Side-chain replacements in a minibinder against a bacterial DUF2867 domain-containing protein

The site on this target posed a mixed chemical problem. Its helices presented leucine, isoleucine, valine and proline side chains, while arginines and a lysine gave the surrounding surface a positive charge. A binder had to cover the nonpolar surface while accommodating the charged groups beside it. All structures and binding effects described here were computed, and experiments would be required to confirm them.

Target sequence: MLLDELMPEYEFDEVHAICFSATPERALEAAKRATPGEMPLVRLLFAIRSLPARFAGKRGLPSAKTEPLYEQMLAFAFARLAEEPGREVVVGAIGQMWKVRGGIVPVIRDADEFVAFGENGFAKVAMNFSVEHRDGGAELRTETRIRTSDPSSRRNFERYWRVVKPGSAAVRRSWLGAARRRSERGV

Starting binder sequence: GLSPEEEKEEVLEEFEEMYNFFARATALAKAYYEENGDEDAEELAEFFEEAYKAFKEAFKKFLKELE

In silico complex, binder last:
Amino acid sequence: MLLDELMPEYEFDEVHAICFSATPERALEAAKRATPGEMPLVRLLFAIRSLPARFAGKRGLPSAKTEPLYEQMLAFAFARLAEEPGREVVVGAIGQMWKVRGGIVPVIRDADEFVAFGENGFAKVAMNFSVEHRDGGAELRTETRIRTSDPSSRRNFERYWRVVKPGSAAVRRSWLGAARRRSERGV
Amino acid sequence: GLSPEEEKEEVLEEFEEMYNFFARATALAKAYYEENGDEDAEELAEFFEEAYKAFKEAFKKFLKELE
């Protein structure tokens, strides 16, 4: 896996998988093309996040419901780190996820910048989608790996992760479910 | 593929899971704050409490649309 090359050592992880009746290539493409509008849970979460702005008279989120969630992650804080067409994609981000406000999100553009970043006080996150052949179809897998730069950041991230991991899991399952439905519609 | 009724049930299960998550996340973050005085935990609890309230309102609206 490209993920093993980019982050062989990590302190926290999360793995989800789902079986498709589609080919591996279709399963991977479906994961990359799935939109928040196809993920009922994510649609609701987007509405929650914009709710205070709507009450304050501010415009809600843009056409986020119709753009691939994968591309929105890339536009927000994630960089494309590696890709093996039809097999695996890896994205990554660096930040202080445990801070609700004032967290620093360093700009990274590629794998070289991701790997070279060495400042204390941060967590590095790498996430993939990968596919393998299964009897009559494919298994789509997503793995998230996290490593921190120092003991203080590790303690902060561990506390944060215990709180948020169950919600992250629900979002991941919603994403994989949407990808499966999309791939089985022949799109 | 899922039938319309099966899709509705799957969506409701996802919403219930997230409802329970917000309640548990709020409680856990508050417990961390009360035990340690951690300001990051306090801000996290405030965030989840606000999200929980907003989620309840959005979910009630969704349920009315299913009737």

The 67-residue binder formed two helices joined by a loop. Its Phe15, Met18, Phe22 and Phe55 lay against the target patch formed by Pro40, Leu41, Leu44, Leu45 and Ile48, while its Phe21, Leu28, Tyr32, Leu44 and Phe48 met the stretch from Arg159 to Gly167. Binder residues Glu10, Glu17 and Asp38 formed salt bridges with target Arg181, Arg173 and Arg159, respectively. Each mutant was made from, and compared with, the current lead, initially this starting design.

The M18V replacement changed a methionine in the binder's first helix that contacted target Leu41 and Leu45. The mutant was predicted to bind more weakly and was not kept. No reliable bound arrangement emerged, so new contacts could not be assigned. Valine, short and branched next to the backbone, probably could not fill the space that methionine reached.

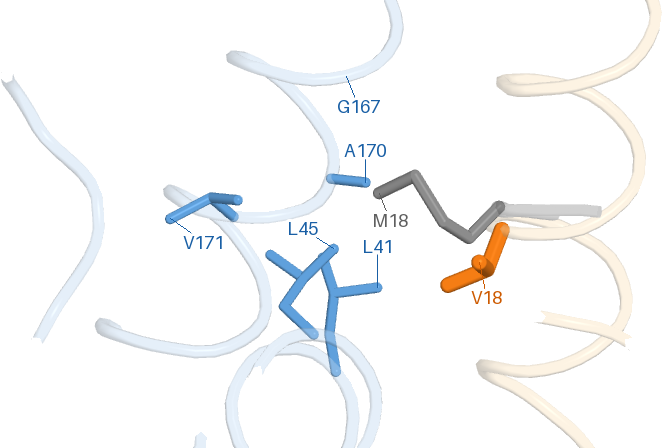
M18V is shown with target Leu41, Leu45, Gly167, Ala170 and Val171, with the old side chain in gray, the new one in orange and target residues in blue. Here and below, any dashes link polar atoms that lie close in one sampled model; the text counts only contacts that most of the models share.

E17D shortened an acidic residue of the first helix that lay against target Ala170 and formed a salt bridge with Arg173. Predicted binding was essentially unchanged, and the current lead stayed. Aspartate only grazed Arg173, suggesting that the full salt bridge contributed little.

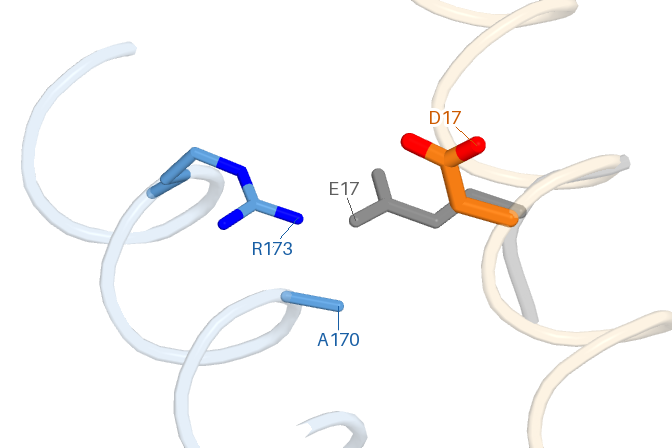
E17D is shown with target Ala170 and Arg173.

In the second helix, A54L enlarged an alanine that touched target Ile48. Predicted affinity increased, and this mutant became the current lead. Leucine retained Ile48 and also reached target Leu51, which binder Glu50 now contacted as well. The larger side chain probably buried nonpolar surface that alanine had left uncovered.

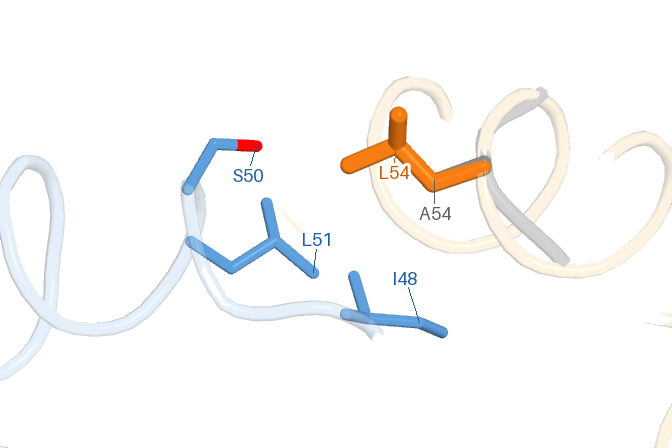
A54L is shown with target Ile48, Ser50 and Leu51.

M18L placed leucine at binder position 18, where methionine in the current lead contacted target Leu41. Predicted binding was much weaker, the complex could not be modelled with confidence, and the mutant was dropped. Leucine is close to methionine in size and just as suited to burial, so the results with valine and leucine together suggested a need for a long, flexible, unbranched chain.

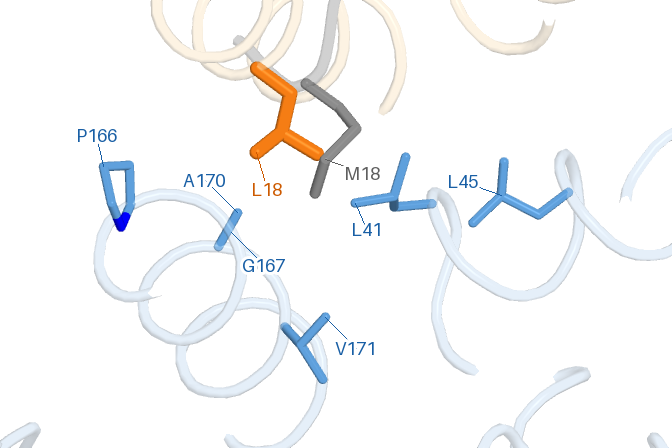
M18L is shown with target Leu41, Leu45, Pro166, Gly167, Ala170 and Val171.

F22L removed an aromatic ring from the first helix that rested against target Leu45. The predicted effect was strongly positive, and the replacement was carried forward. Leu22 made no persistent contact with the target, although binder Glu14 gained one with Pro40. These contacts did not explain so large a gain. One possibility was that the smaller side chain let neighbouring residues settle more closely against the target.

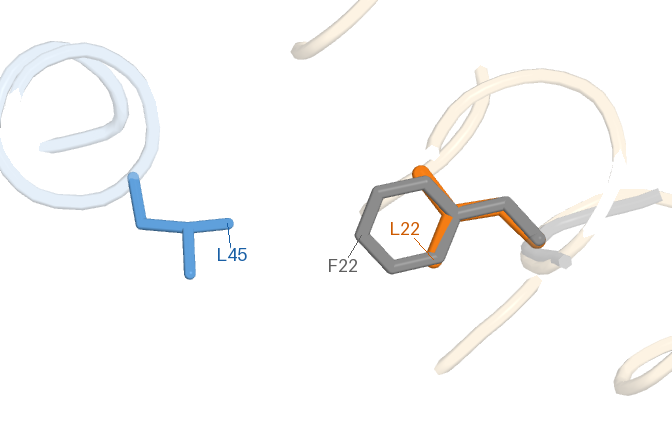
F22L is shown with target Leu45.

A41M lengthened a residue early in the second helix that had no lasting target contact. The mutant was predicted to bind more tightly and became the current lead. Met41 reached target Arg159 and Tyr160, while binder Leu44 lost Tyr160. Farther away, binder Phe15 gained contacts with Pro40 and Leu41, and Glu14 moved to Ser174, giving up Pro40 and a hydrogen bond to the Leu41 backbone. Methionine probably helped by filling unused space against the tyrosine ring and the hydrocarbon part of the arginine.

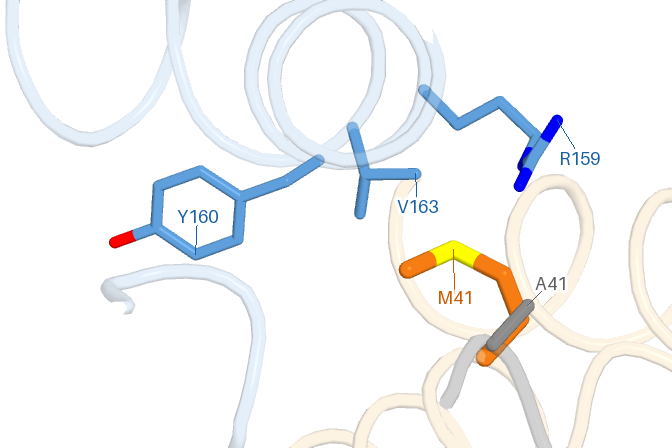
A41M is shown with target Arg159, Tyr160 and Val163.

E43D shortened a glutamate in the second helix that contacted Val100 in a target loop. The predicted effect was neutral, and the replacement was not adopted. Asp43 turned instead to target Arg101 and formed a salt bridge, as did binder Glu46, while binder Leu44 regained Tyr160. The new ion pairs may have done no more than offset the lost Val100 contact, since water competes for exposed charges.

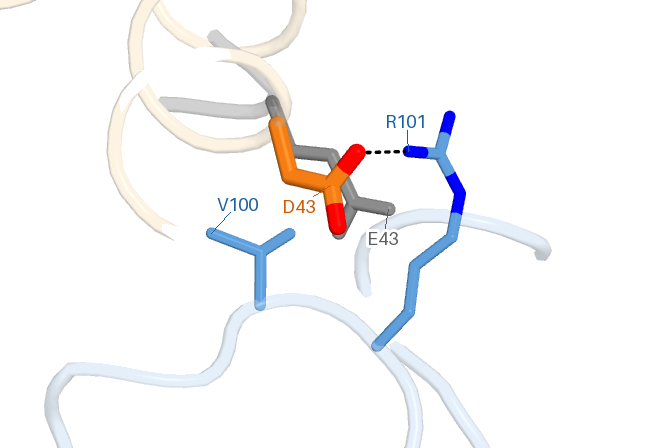
E43D is shown with target Val100 and Arg101.

Y32W changed a tyrosine late in the first helix that lay against target Arg159 and Val163 and hydrogen-bonded to Arg162. Predicted affinity decreased, so tyrosine stayed. Tryptophan retained only Arg159. In addition, binder Ala29 lost Val163 and Met41 lost Tyr160, which binder Leu44 contacted instead. The bulkier ring may have disturbed the fit of its neighbours.

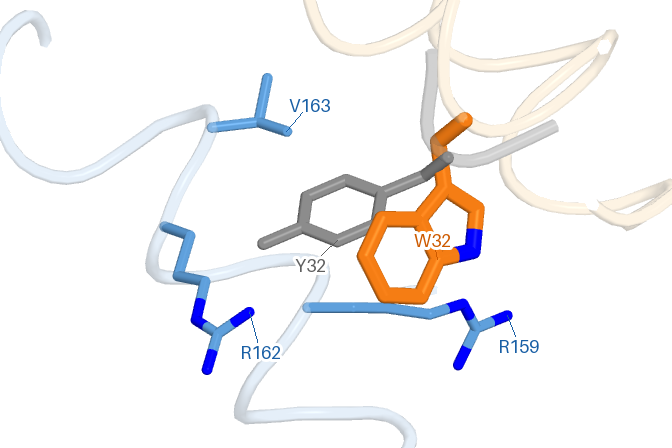
Y32W is shown with target Arg159, Arg162 and Val163.

D40N removed the charge from a binder aspartate, near the start of the second helix, that formed a salt bridge with target Lys99. The mutant was predicted to bind about as tightly as the current lead and was set aside. Asparagine lay against target Trp98, and binder Glu17 lost its contact with Ala170. The bridge to Lys99 appeared dispensable, at least when a similarly sized polar residue took the position.

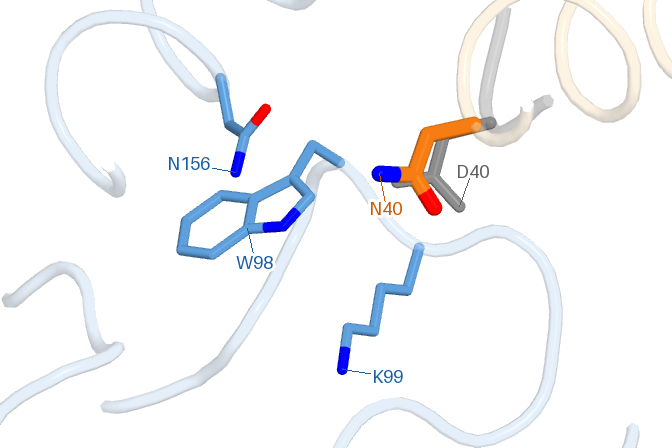
D40N is shown with target Trp98, Lys99 and Asn156.

A25S added a hydroxyl group to an alanine of the first helix that made only slight contact with target Val163. The predicted effect was strongly negative, and the mutant was discarded. Serine made the same slight contact, so the contacts offered no explanation. A hydroxyl in nonpolar surroundings may have lacked a hydrogen-bonding partner, and serine also favors helices less than alanine does.

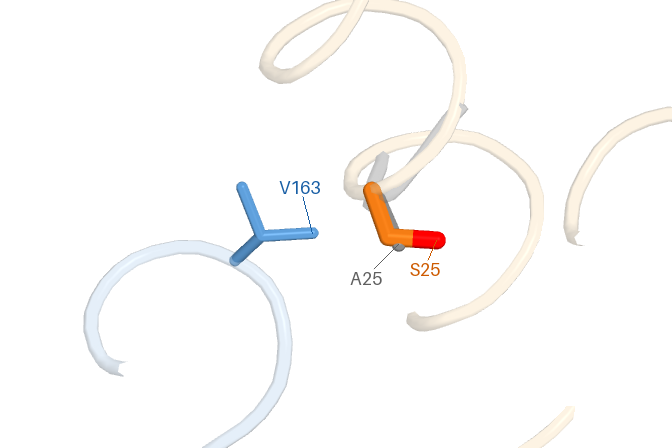
A25S is shown with target Val163.

One mutant combined F21T, F47P and F55L. Binder Phe21 had contacted target Val164, Pro166 and Gly167, Phe47 had brushed Arg49, and Phe55 had covered Leu41, Leu44 and Ile48. The combination was predicted to bind much more weakly and was not kept. It gave no dependable model of the complex. Removing rings from both nonpolar patches and putting proline inside the second helix were all plausible causes, but their effects could not be separated.

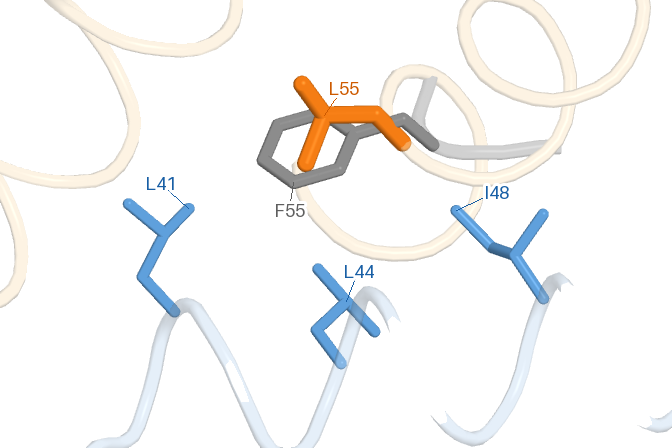
F55L is shown laid onto the earlier design's pose, with target Leu41, Leu44 and Ile48.

E43L substituted a nonpolar side chain for the binder glutamate that touched target Val100. Predicted binding was weaker, and glutamate was retained. Leucine contacted both Val100 and Arg101, and binder Ala51 gained Ile48, but Met41 lost Arg159 and Tyr160, and Phe55 lost Ile48. The second helix may have shifted unfavorably. Given the neutral result with aspartate, an acid probably suited this basic target loop better than leucine did.

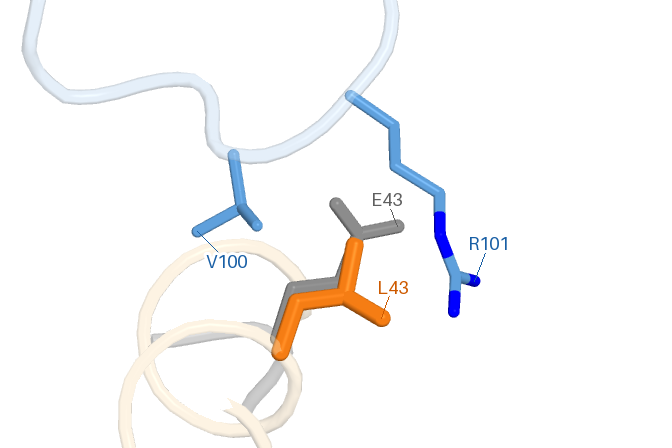
E43L is shown with target Val100 and Arg101.

L28K, N36T and F59L were introduced together. Binder Leu28 had contacted target Arg162 and Val163, whereas Asn36 and Phe59 had no consistent target partners. Predicted affinity increased, and all three replacements entered the current lead. Lys28 kept Val163, while Thr36 lightly touched Arg159 and Leu59 lightly touched target Leu44. Binder Tyr32 exchanged its hydrogen bond to Arg162 for side-chain packing, Asp38 lay more closely against Arg159, and Phe47 gained Val100. Several small adjustments may have added up, but no single replacement could be credited.

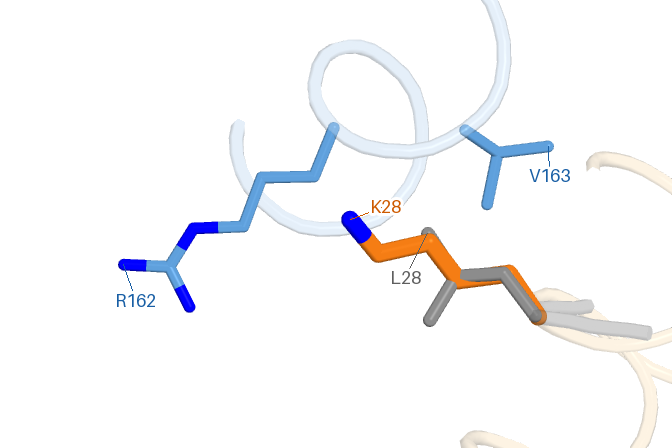
L28K is shown with target Arg162 and Val163.

Y32L reduced the binder tyrosine that now lay against target Arg159, Arg162 and Val163. Predicted affinity did not change appreciably, and the current lead was kept. Leucine contacted only Arg159, as tryptophan had, but the neighbouring contacts survived. Although the two were made in different backgrounds, this suggested that the predicted penalty for tryptophan came more from its bulk than from the loss of tyrosine's own contacts.

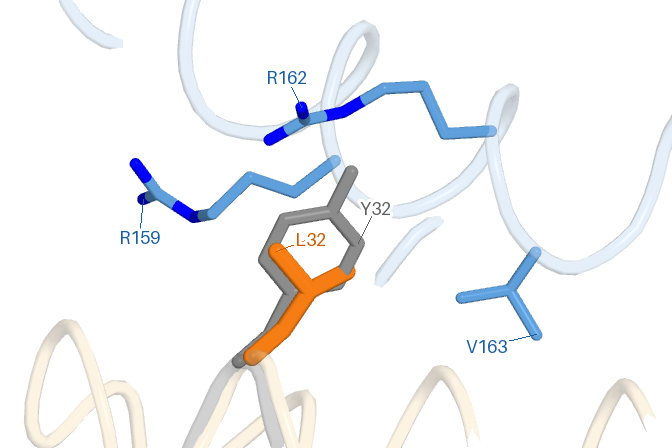
Y32L is shown with target Arg159, Arg162 and Val163.

E43D was examined again in the updated lead, where binder Glu43 still contacted target Val100. The predicted effect was once more neutral, and glutamate stayed. Aspartate again traded Val100 for contact and a salt bridge with Arg101, supporting the inference that the two arrangements were about equivalent.

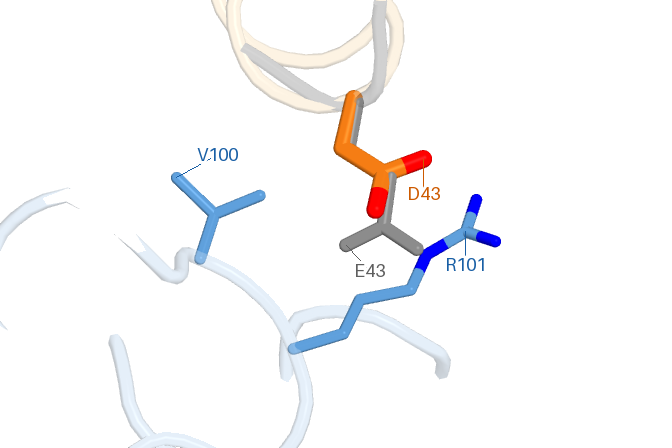
E43D is shown in the updated lead with target Val100 and Arg101.

Another mutant combined K28Q, T36A and D38K. Binder Lys28 had contacted target Val163, Thr36 had skimmed Arg159, and Asp38, in the connecting loop, had rested against Arg159 in a salt bridge. The mutant was predicted to bind more weakly and was dropped. Gln28 kept Val163, Ala36 had no stable contact, and Lys38 brought a positive charge up against Arg159. Binder Asp40, Met41 and Phe47 also lost their respective interactions with Lys99, Tyr160 and Val100. Charge repulsion was a likely contributor, although this mutant did not isolate it.

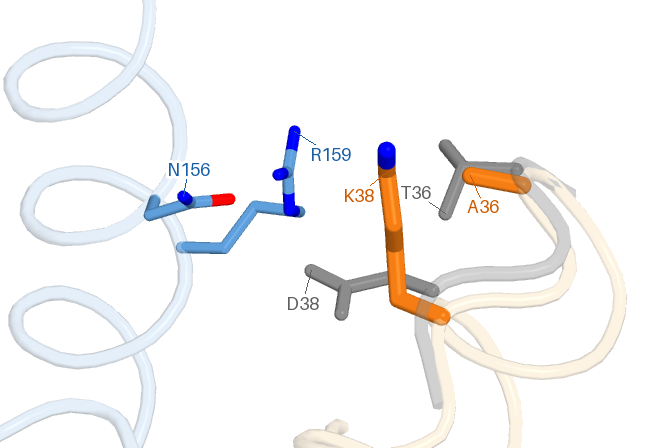
D38K and T36A are shown with target Asn156 and Arg159.

D38P changed only the loop aspartate that paired with target Arg159. The predicted effect was negative, and aspartate was retained. Proline made only glancing contact with Arg159, and the same interactions with Lys99, Tyr160 and Val100 disappeared. Both mutants lacking Asp38 thus showed the same losses, suggesting that it helped position the start of the second helix, although proline could also have altered the loop backbone.

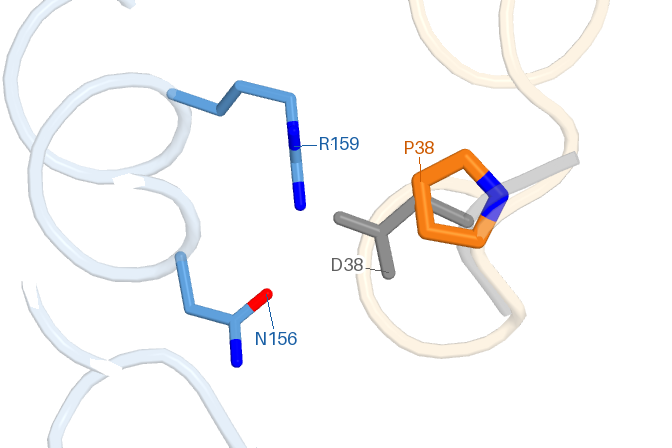
D38P is shown with target Asn156 and Arg159.

L66I changed a residue at the end of the binder's second helix that had no sustained target contact. Predicted binding was about the same, and the replacement was not adopted. Isoleucine also stayed clear of the target, which probably explained the lack of effect.

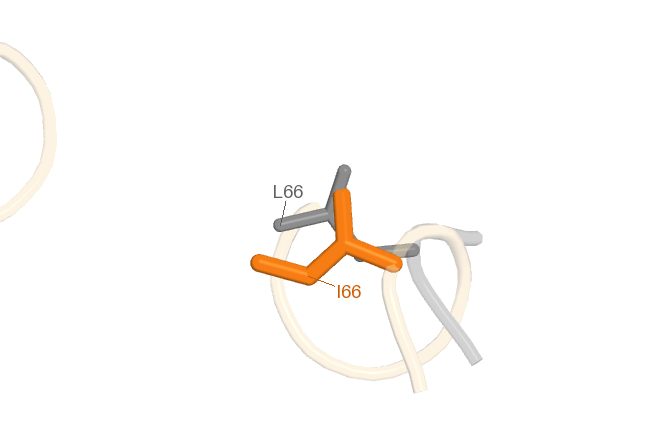
L66I is shown alone because no target residue was close enough to be drawn.

The best design overall carried F22L, L28K, N36T, A41M, A54L and F59L. It was predicted to bind much more tightly than the starting design, and its interface was modelled with confidence.

Final binder sequence: GLSPEEEKEEVLEEFEEMYNFLARATAKAKAYYEETGDEDMEELAEFFEEAYKLFKEALKKFLKELE

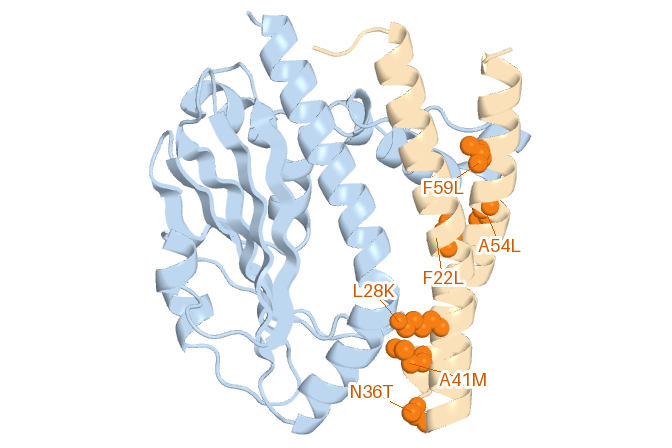
The final complex is shown with the target in pale blue, the binder in pale orange and side chains that differ from the start as orange spheres.

Taken together, the predictions favored a closely fitted nonpolar interface. On the target patch from Pro40 to Leu51, they favored unbranched methionine at binder position 18, leucine rather than phenylalanine at 22, and leucine rather than alanine at 54. Around target Arg159 to Val163, they favored methionine at 41, alanine at 25 and an acidic aspartate at 38. Binder Phe15, Phe21, Leu44, Phe48 and Phe55 supplied much of the remaining nonpolar contact, although none was changed on its own. Position 32 accepted tyrosine or leucine and position 43 either acid, while the salt bridges from positions 17 and 40 appeared to matter little. The predictions argued against valine or leucine at 18, serine at 25, tryptophan at 32, leucine at 43 and proline at 38. With less certainty, because these came in combinations, they also disfavored a positive charge facing Arg159, proline within the second helix, and loss of the rings at 21 and 55.